The binder covers a largely helical surface of a VapC toxin family PIN domain ribonuclease, where nonpolar side chains lie among charged ones and adjoining loops expose their backbone. It is a 117-residue nanobody (VHH), and residues are numbered sequentially along each chain, not by an antibody scheme. All structures and binding effects described here are computed, not measured.

Target sequence: MEEPMRRGFDTGYFVKYATGELSELHRQALRDLAVEDRRGVANGLVIYELKKLGYRGVLDMEDAEWLAEIVGDACEVDRYLSDSFLDEAARLSHGNDLSMADAMMLATALRHDADELYTTDHDLLAYEGPIEVVLV

Starting binder sequence: EVQLVESGGGLVQPGRSLTLSCAASGFKSSPDLMGWYRQAPGKQRELVAAILYDVIKYADSVKGRFTISRDNAKNSIYLQMNSLRPEDTALYYCAAGQFSTDFDDYWGQGTQVTVSS

The predicted pose of the binder on its target:
Amino acid sequence: MEEPMRRGFDTGYFVKYATGELSELHRQALRDLAVEDRRGVANGLVIYELKKLGYRGVLDMEDAEWLAEIVGDACEVDRYLSDSFLDEAARLSHGNDLSMADAMMLATALRHDADELYTTDHDLLAYEGPIEVVLV
Amino acid sequence: EVQLVESGGGLVQPGRSLTLSCAASGFKSSPDLMGWYRQAPGKQRELVAAILYDVIKYADSVKGRFTISRDNAKNSIYLQMNSLRPEDTALYYCAAGQFSTDFDDYWGQGTQVTVSS
């Protein structure tokens, strides 16, 4: 039996989705899941970051709220901070020189056994583990 | 430490032009967001223009008159302000942030732009 592809997505992915800056290939990564009635994986920090962009005026607040809703519909949004998760995120942050948010996003992808993590952050390319980091 | 230093503000007549500059130092990697905000007396700070990755956004009130640009070699951004109006009078702030972090909200001290006849 073939295992379905599991995909994580960060804030930058969704911002580029909304602004039209994704290639058709990268846009298709989320759409293919939806066609199969499946969801991606995102850390709850994505919701926070999108709303903050709205309050800062970088996104219109209506667009920020709409995009946060899209994330919740398209992804399983992981909001749990267990001790083991925090330990893994800290190790990833230290070992790969990643920000807290990048490390948490990567740790979330690992917790959900993601095959790929779609990101705009070049810093995540330092990661050499089992998840393929896809720079969009 | 991260520092943002604005320059180029001043007093100008309506219809004239002004260029603001912001020099950034102390960043480990290029910020995802750099931009200009302004605050007029008695008003809340508002976005003027921003560069978010490769996408440029302008406030509706400045579209067609202002142009934001970035010089990655100098780690600097600029705001070219043409056809200035009295309502553009404000303290202009340079700002920078990273999406995938705590949103390290770095702000300059501001440079005053006054448009008056």

Each round modifies the parent sequence, meaning the best design up to that point.

## Round 1: position 100

Against the parent sequence, p.Ser100Thr is predicted to leave binding about the same. In CDR3, Ser100 rests against target Ala101 and hydrogen-bonds to target Glu49, Ser99 and Asp102, mostly through its backbone. Threonine keeps the hydroxyl and adds a methyl group, but the variant cannot be placed reliably, so whether those bonds survive is unknown. Serine stays.

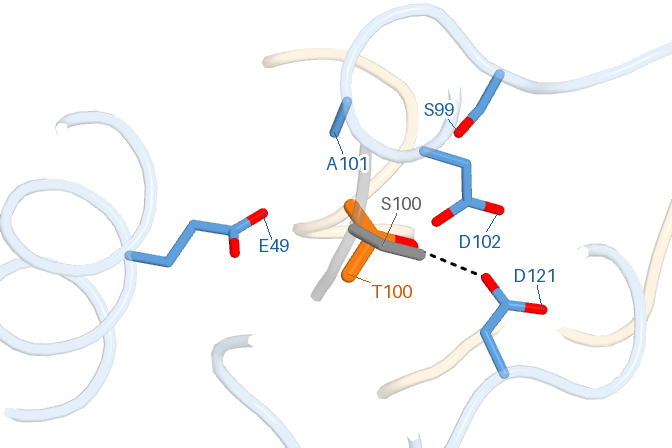
The p.Ser100Thr site, with the old side chain in gray, the new one in orange, and target Glu49, Ser99, Ala101 and Asp102 in blue. These views use one predicted model apiece and draw its polar contacts as dashes; some don't hold up in repeat predictions, and the text doesn't count them.

## Round 2: position 29

The p.Ser29Lys variant shows reduced predicted binding. Ser29, in CDR1, only grazes target Asp123. Lysine might seem a natural partner for that carboxylate, but the modelled complex is too uncertain to show any pairing, and the contacts do not explain the loss. The substitution is dropped.

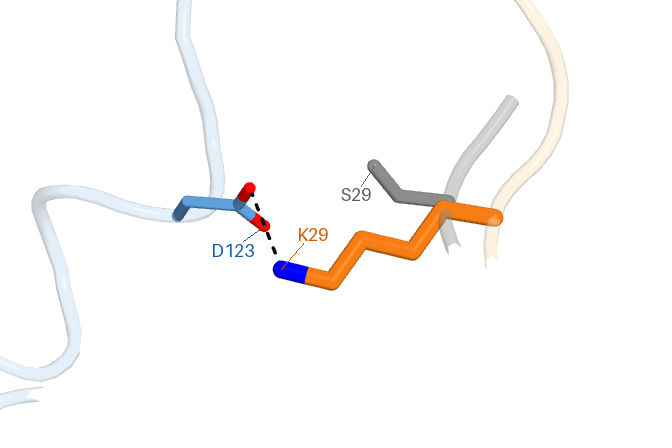
The p.Ser29Lys site with target Asp123.

## Round 3: positions 33 and 102

The predicted interaction with the target benefits from p.Leu33Tyr/p.Asp102Met. In CDR1, Tyr33 keeps leucine's contact with target Val58 and also reaches target Leu53. In CDR3, the binder's Asp102 hardly meets target Met100, whereas methionine lies against target Leu45, Met100 and Ala101. Elsewhere, binder Asp54 gains a backbone hydrogen bond with target Glu21, and binder Ser100 loses its backbone bonds to target Glu49 and Asp102.

Better coverage of nonpolar surface plausibly outweighs the lost bonds, although neither substitution can be credited alone. Both enter the parent sequence.

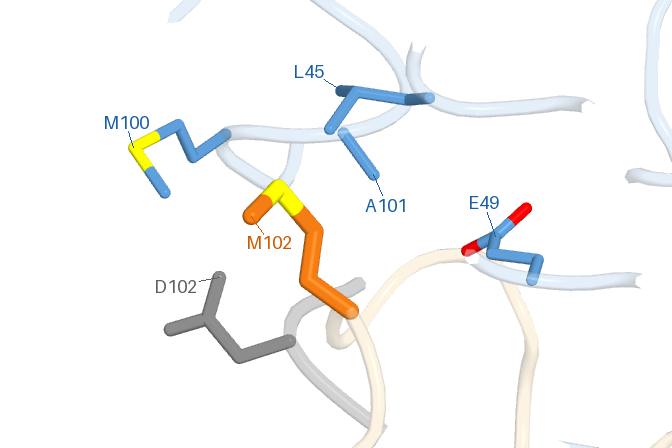
The p.Asp102Met site with target Leu45, Glu49, Met100 and Ala101.

## Round 4: position 57

Upon p.Lys57Ala, the complex is expected to form about as readily as before. Lys57, in CDR2, makes a salt bridge with target Asp60 and a hydrogen bond to the backbone of target Gly57, while alanine merely brushes target Gly57 and Val58. The lysine's polar contacts may yield little net benefit because water competes for the same groups. The parent sequence keeps lysine.

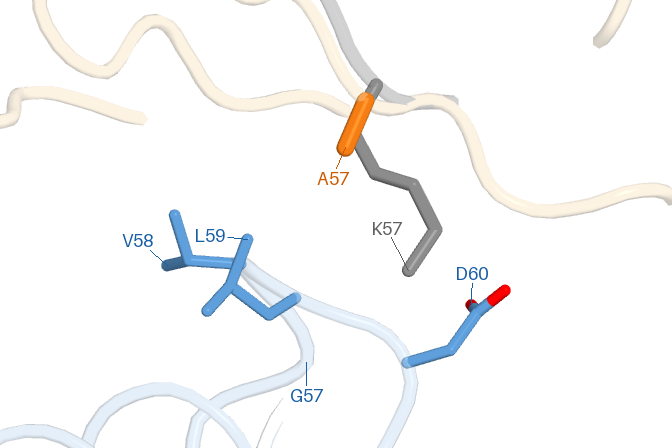
The p.Lys57Ala site with target Gly57, Val58, Leu59 and Asp60.

## Round 5: position 105

Per the model, binding moves downward after p.Asp105Asn. Asp105, in CDR3, lies against target Arg56 and forms a salt bridge with it. Asparagine preserves the packing and makes a hydrogen bond, but carries no charge. Because the two side chains are so close in shape, the lost charge pairing is the likely cause. Aspartate is retained.

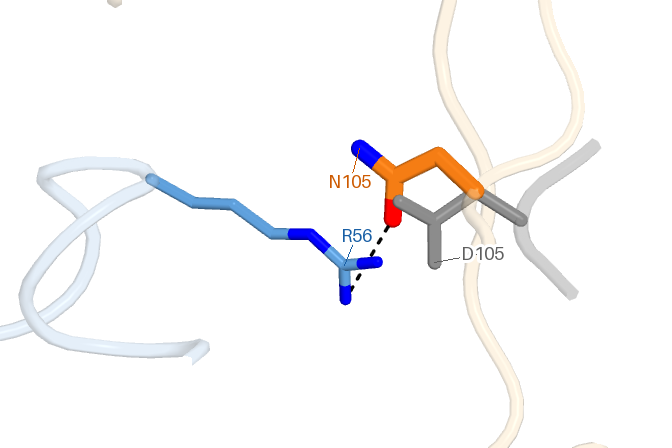
The p.Asp105Asn site with target Arg56.

## Round 6: position 52

In the p.Leu52Phe variant, the binder's predicted hold on the target is weaker. Leu52, in CDR2, nestles against target Val15, Leu59 and Val58. Phenylalanine is also nonpolar, but its larger, flat ring may fit this patch poorly, though no dependable structure of the variant emerges to confirm that. Leucine stays.

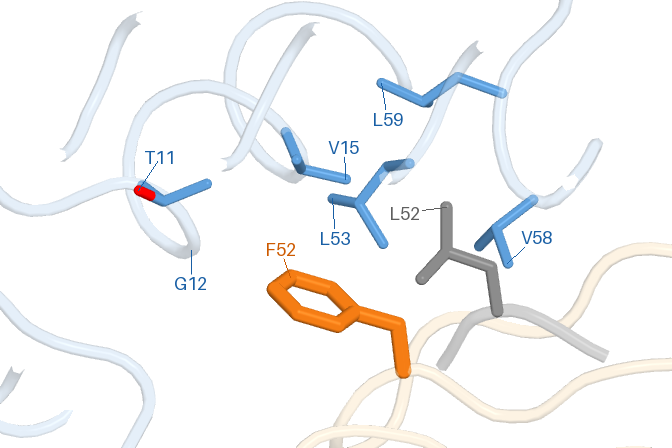
The p.Leu52Phe site with target Val15, Leu53, Val58 and Leu59.

## Round 7: position 103

Compared with the parent sequence, p.Phe103Trp is predicted to give a poorer binder. Phe103, in CDR3, leans on target Tyr48 and makes a backbone hydrogen bond with target Lys52. Tryptophan has neither contact and meets target Met100 instead, suggesting that the bulkier ring forces a less favorable arrangement. It is not carried forward.

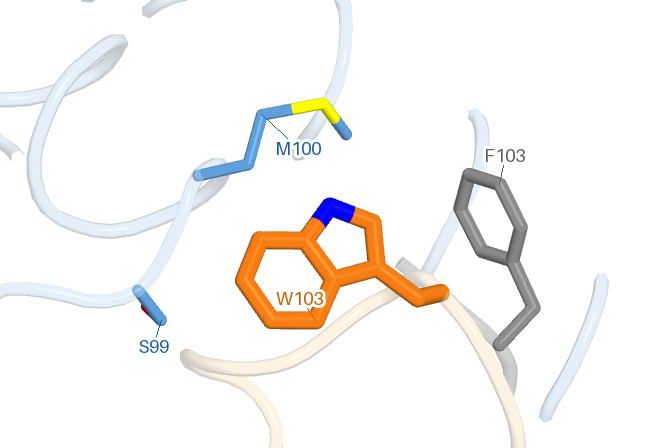
The p.Phe103Trp site with target Ser99 and Met100, the parent binder superimposed on the variant's pose.

## Round 8: position 103

The p.Phe103Pro variant shows essentially unchanged computed binding. Proline gives up the contacts with target Tyr48 and Lys52 and makes no lasting ones of its own. Binder Met102 also leaves target Leu45 and Ala101, while binder Ser100 gains a hydrogen bond to target Asp102, which may partly compensate. An aromatic ring thus seems dispensable here, and extra bulk may cost more than lost contact. Phenylalanine remains in the parent sequence.

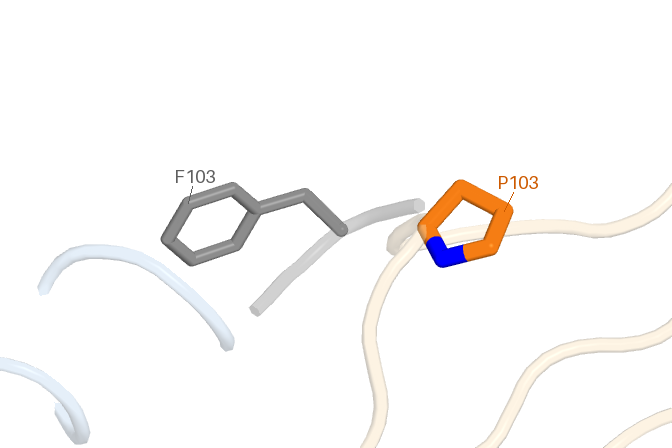
The p.Phe103Pro site, with the parent binder superimposed on the variant's pose.

## Round 9: positions 52 and 99

The modelled interaction between the target and the p.Leu52Asn/p.Phe99Ile variant suffers greatly. In the parent, Leu52 covers target Val15, Val58 and Leu59, while Phe99 of CDR3 spreads across target Thr11, Gly12, Val15, Glu49 and Leu53. The variant has no reliable placement. A polar amide facing nonpolar surface and a smaller, branched replacement for a broad ring could each be harmful, and their effects cannot be separated. Both are discarded.

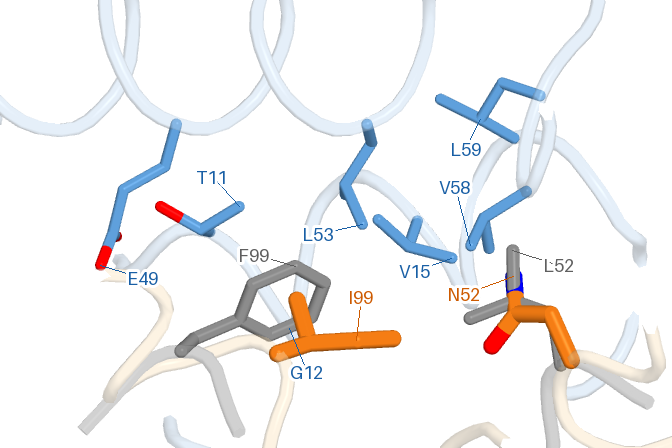
The p.Leu52Asn/p.Phe99Ile sites with target Thr11, Gly12, Val15, Glu49, Leu53, Val58 and Leu59.

## Round 10: position 54

With p.Asp54Asn, the complex is predicted to form about as readily as with the parent sequence. Asp54, in CDR2, makes a backbone hydrogen bond with target Glu21 but brings a negative charge close to it. Asparagine removes that charge, hydrogen-bonds to the glutamate and rests against it. The lack of a gain suggests that the repulsion costs little. The substitution is not adopted.

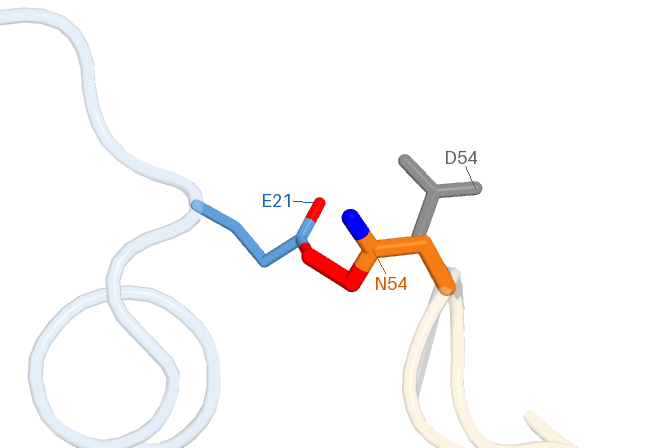
The p.Asp54Asn site with target Glu21.

## Round 11: positions 32 and 103

Per the model, binding falls steeply after p.Asp32Arg/p.Phe103Tyr. Asp32, in CDR1, has only marginal contact with target Thr120, and Phe103 engages target Tyr48 and Lys52. Where the variant sits is uncertain. Arginine reverses a charge and adds length, while tyrosine enlarges the ring with a hydroxyl, so either or both could be responsible. Neither is kept.

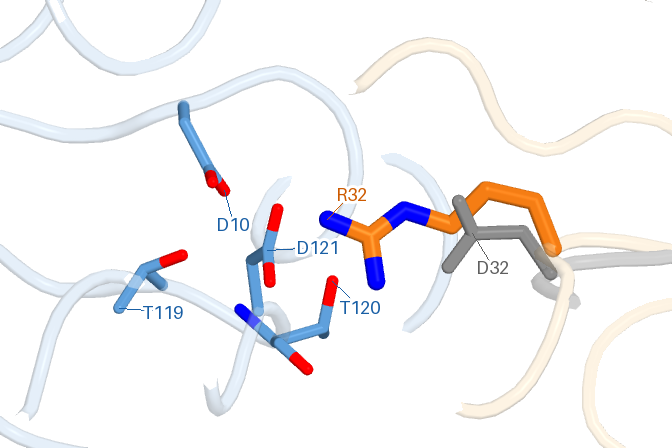
The p.Asp32Arg site with target Asp10, Thr119, Thr120 and Asp121, the variant superimposed on the parent's pose.

## Round 12: position 54

In the p.Asp54Glu variant, the binder's computed hold on the target is stronger. Glutamate retains both the backbone hydrogen bond with target Glu21 and the nearby like charge, and its longer side chain now lies against that residue. The extra methylene may allow packing while giving the carboxylate more freedom. Asparagine also touches target Glu21 without a gain, however, so packing alone is an incomplete explanation. Glu54 joins the parent sequence.

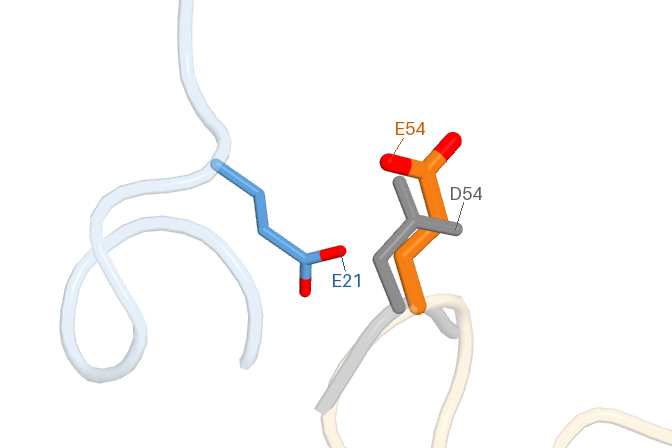
The p.Asp54Glu site with target Glu21.

## Round 13: positions 32 and 102

Against the parent sequence, p.Asp32Pro/p.Met102Ile is predicted to leave a far poorer binder. In this parent, Asp32 skims target Thr120 and Met102 rests on target Met100; the variant's contacts cannot be assigned with confidence. Proline may distort CDR1, and branched isoleucine may lack methionine's flexible reach. Asp32 is also replaced in round 11, which hints at a role beyond its slight contact, but neither round isolates it. The parent sequence stands.

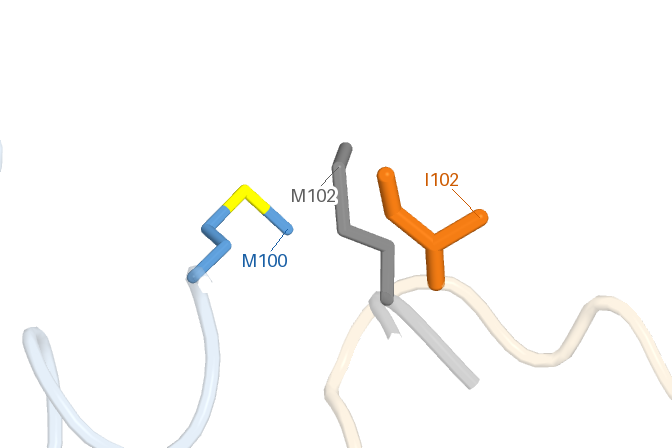
The p.Met102Ile site with target Met100.

## Round 14: position 100

The p.Ser100Leu variant shows greatly reduced predicted binding. Ser100 here makes a backbone hydrogen bond with target Ser99, and no trustworthy arrangement is found for leucine. Since threonine is tolerated, a reasonable inference is that this part of CDR3 approaches the target too closely, and in too polar a setting, for a large nonpolar side chain. Serine is retained.

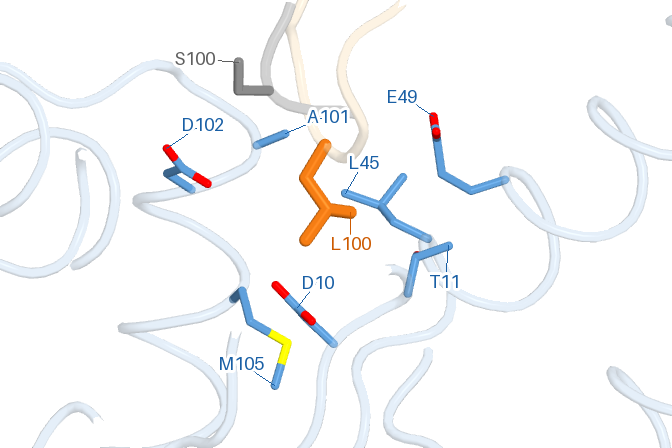
The p.Ser100Leu site with target Asp10, Thr11, Leu45, Glu49, Ala101, Asp102 and Met105.

## Round 15: position 55

The predicted interaction with the target benefits greatly from p.Val55Tyr. Val55, in CDR2, contacts only target Thr19. Tyrosine keeps that contact, extends to target Leu59 and adds a backbone hydrogen bond with target Glu21, so its ring probably fills space that valine cannot reach.

The wider interface adjusts as well. Binder Leu52 trades target Leu59 for target Leu53, which binder Tyr33 no longer touches. Binder Ser100 gains a bond between its backbone and that of target Ala101, and binder Phe103 settles against target Lys52. These shifts may share in the gain, and Tyr55 is carried forward.

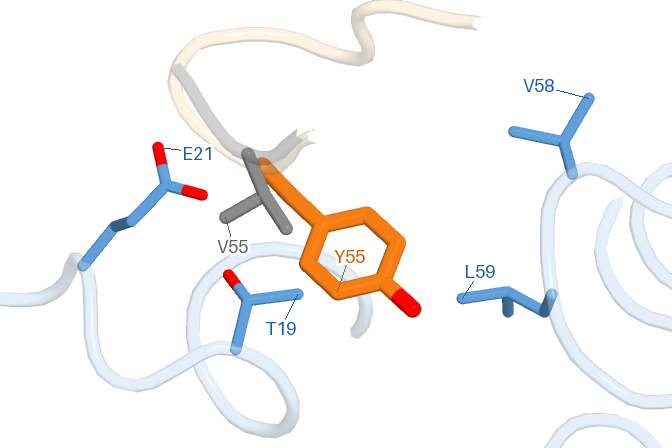
The p.Val55Tyr site with target Thr19, Glu21, Val58 and Leu59.

## The resulting design and the target's preferences

The best design overall carries p.Leu33Tyr/p.Asp54Glu/p.Val55Tyr/p.Asp102Met. It is predicted to bind far better than the starting nanobody, and its interface is modelled with confidence.

Final binder sequence: EVQLVESGGGLVQPGRSLTLSCAASGFKSSPDYMGWYRQAPGKQRELVAAILYEYIKYADSVKGRFTISRDNAKNSIYLQMNSLRPEDTALYYCAAGQFSTMFDDYWGQGTQVTVSS

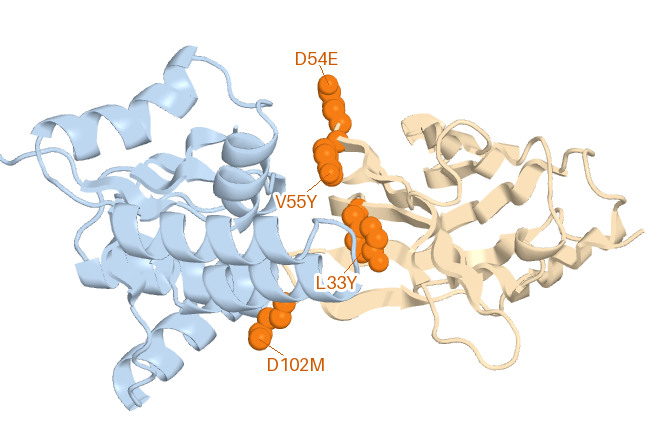
The whole final complex, with the target in pale blue, the binder in pale orange and the side chains that differ from the start as orange spheres.

The predictions favor well-fitted nonpolar coverage of target Val15, Leu53, Val58 and Leu59, supplied by binder Tyr33, Leu52, Tyr55 and Phe99. Tyrosine at position 55 gives the largest gain from a single substitution. Tyr33 is favored jointly with Met102, which covers target Leu45, Met100 and Ala101. Binder Lys28, Tyr37 and Tyr53 also contact the target in both the starting and final models, but their importance is untested.

Among the binder's polar positions, the predictions favor a small hydroxyl-bearing residue at 100, a negative charge at 105 facing target Arg56, and glutamate at 54 despite the neighboring like charge. The salt bridge from Lys57 and the ring of Phe103 appear dispensable. The models disfavor phenylalanine at 52, leucine at 100, tryptophan at 103, lysine at 29 and neutralizing Asp105. On the weaker evidence of paired substitutions, they also advise against making position 52 polar or replacing Asp32, Phe99 or Met102.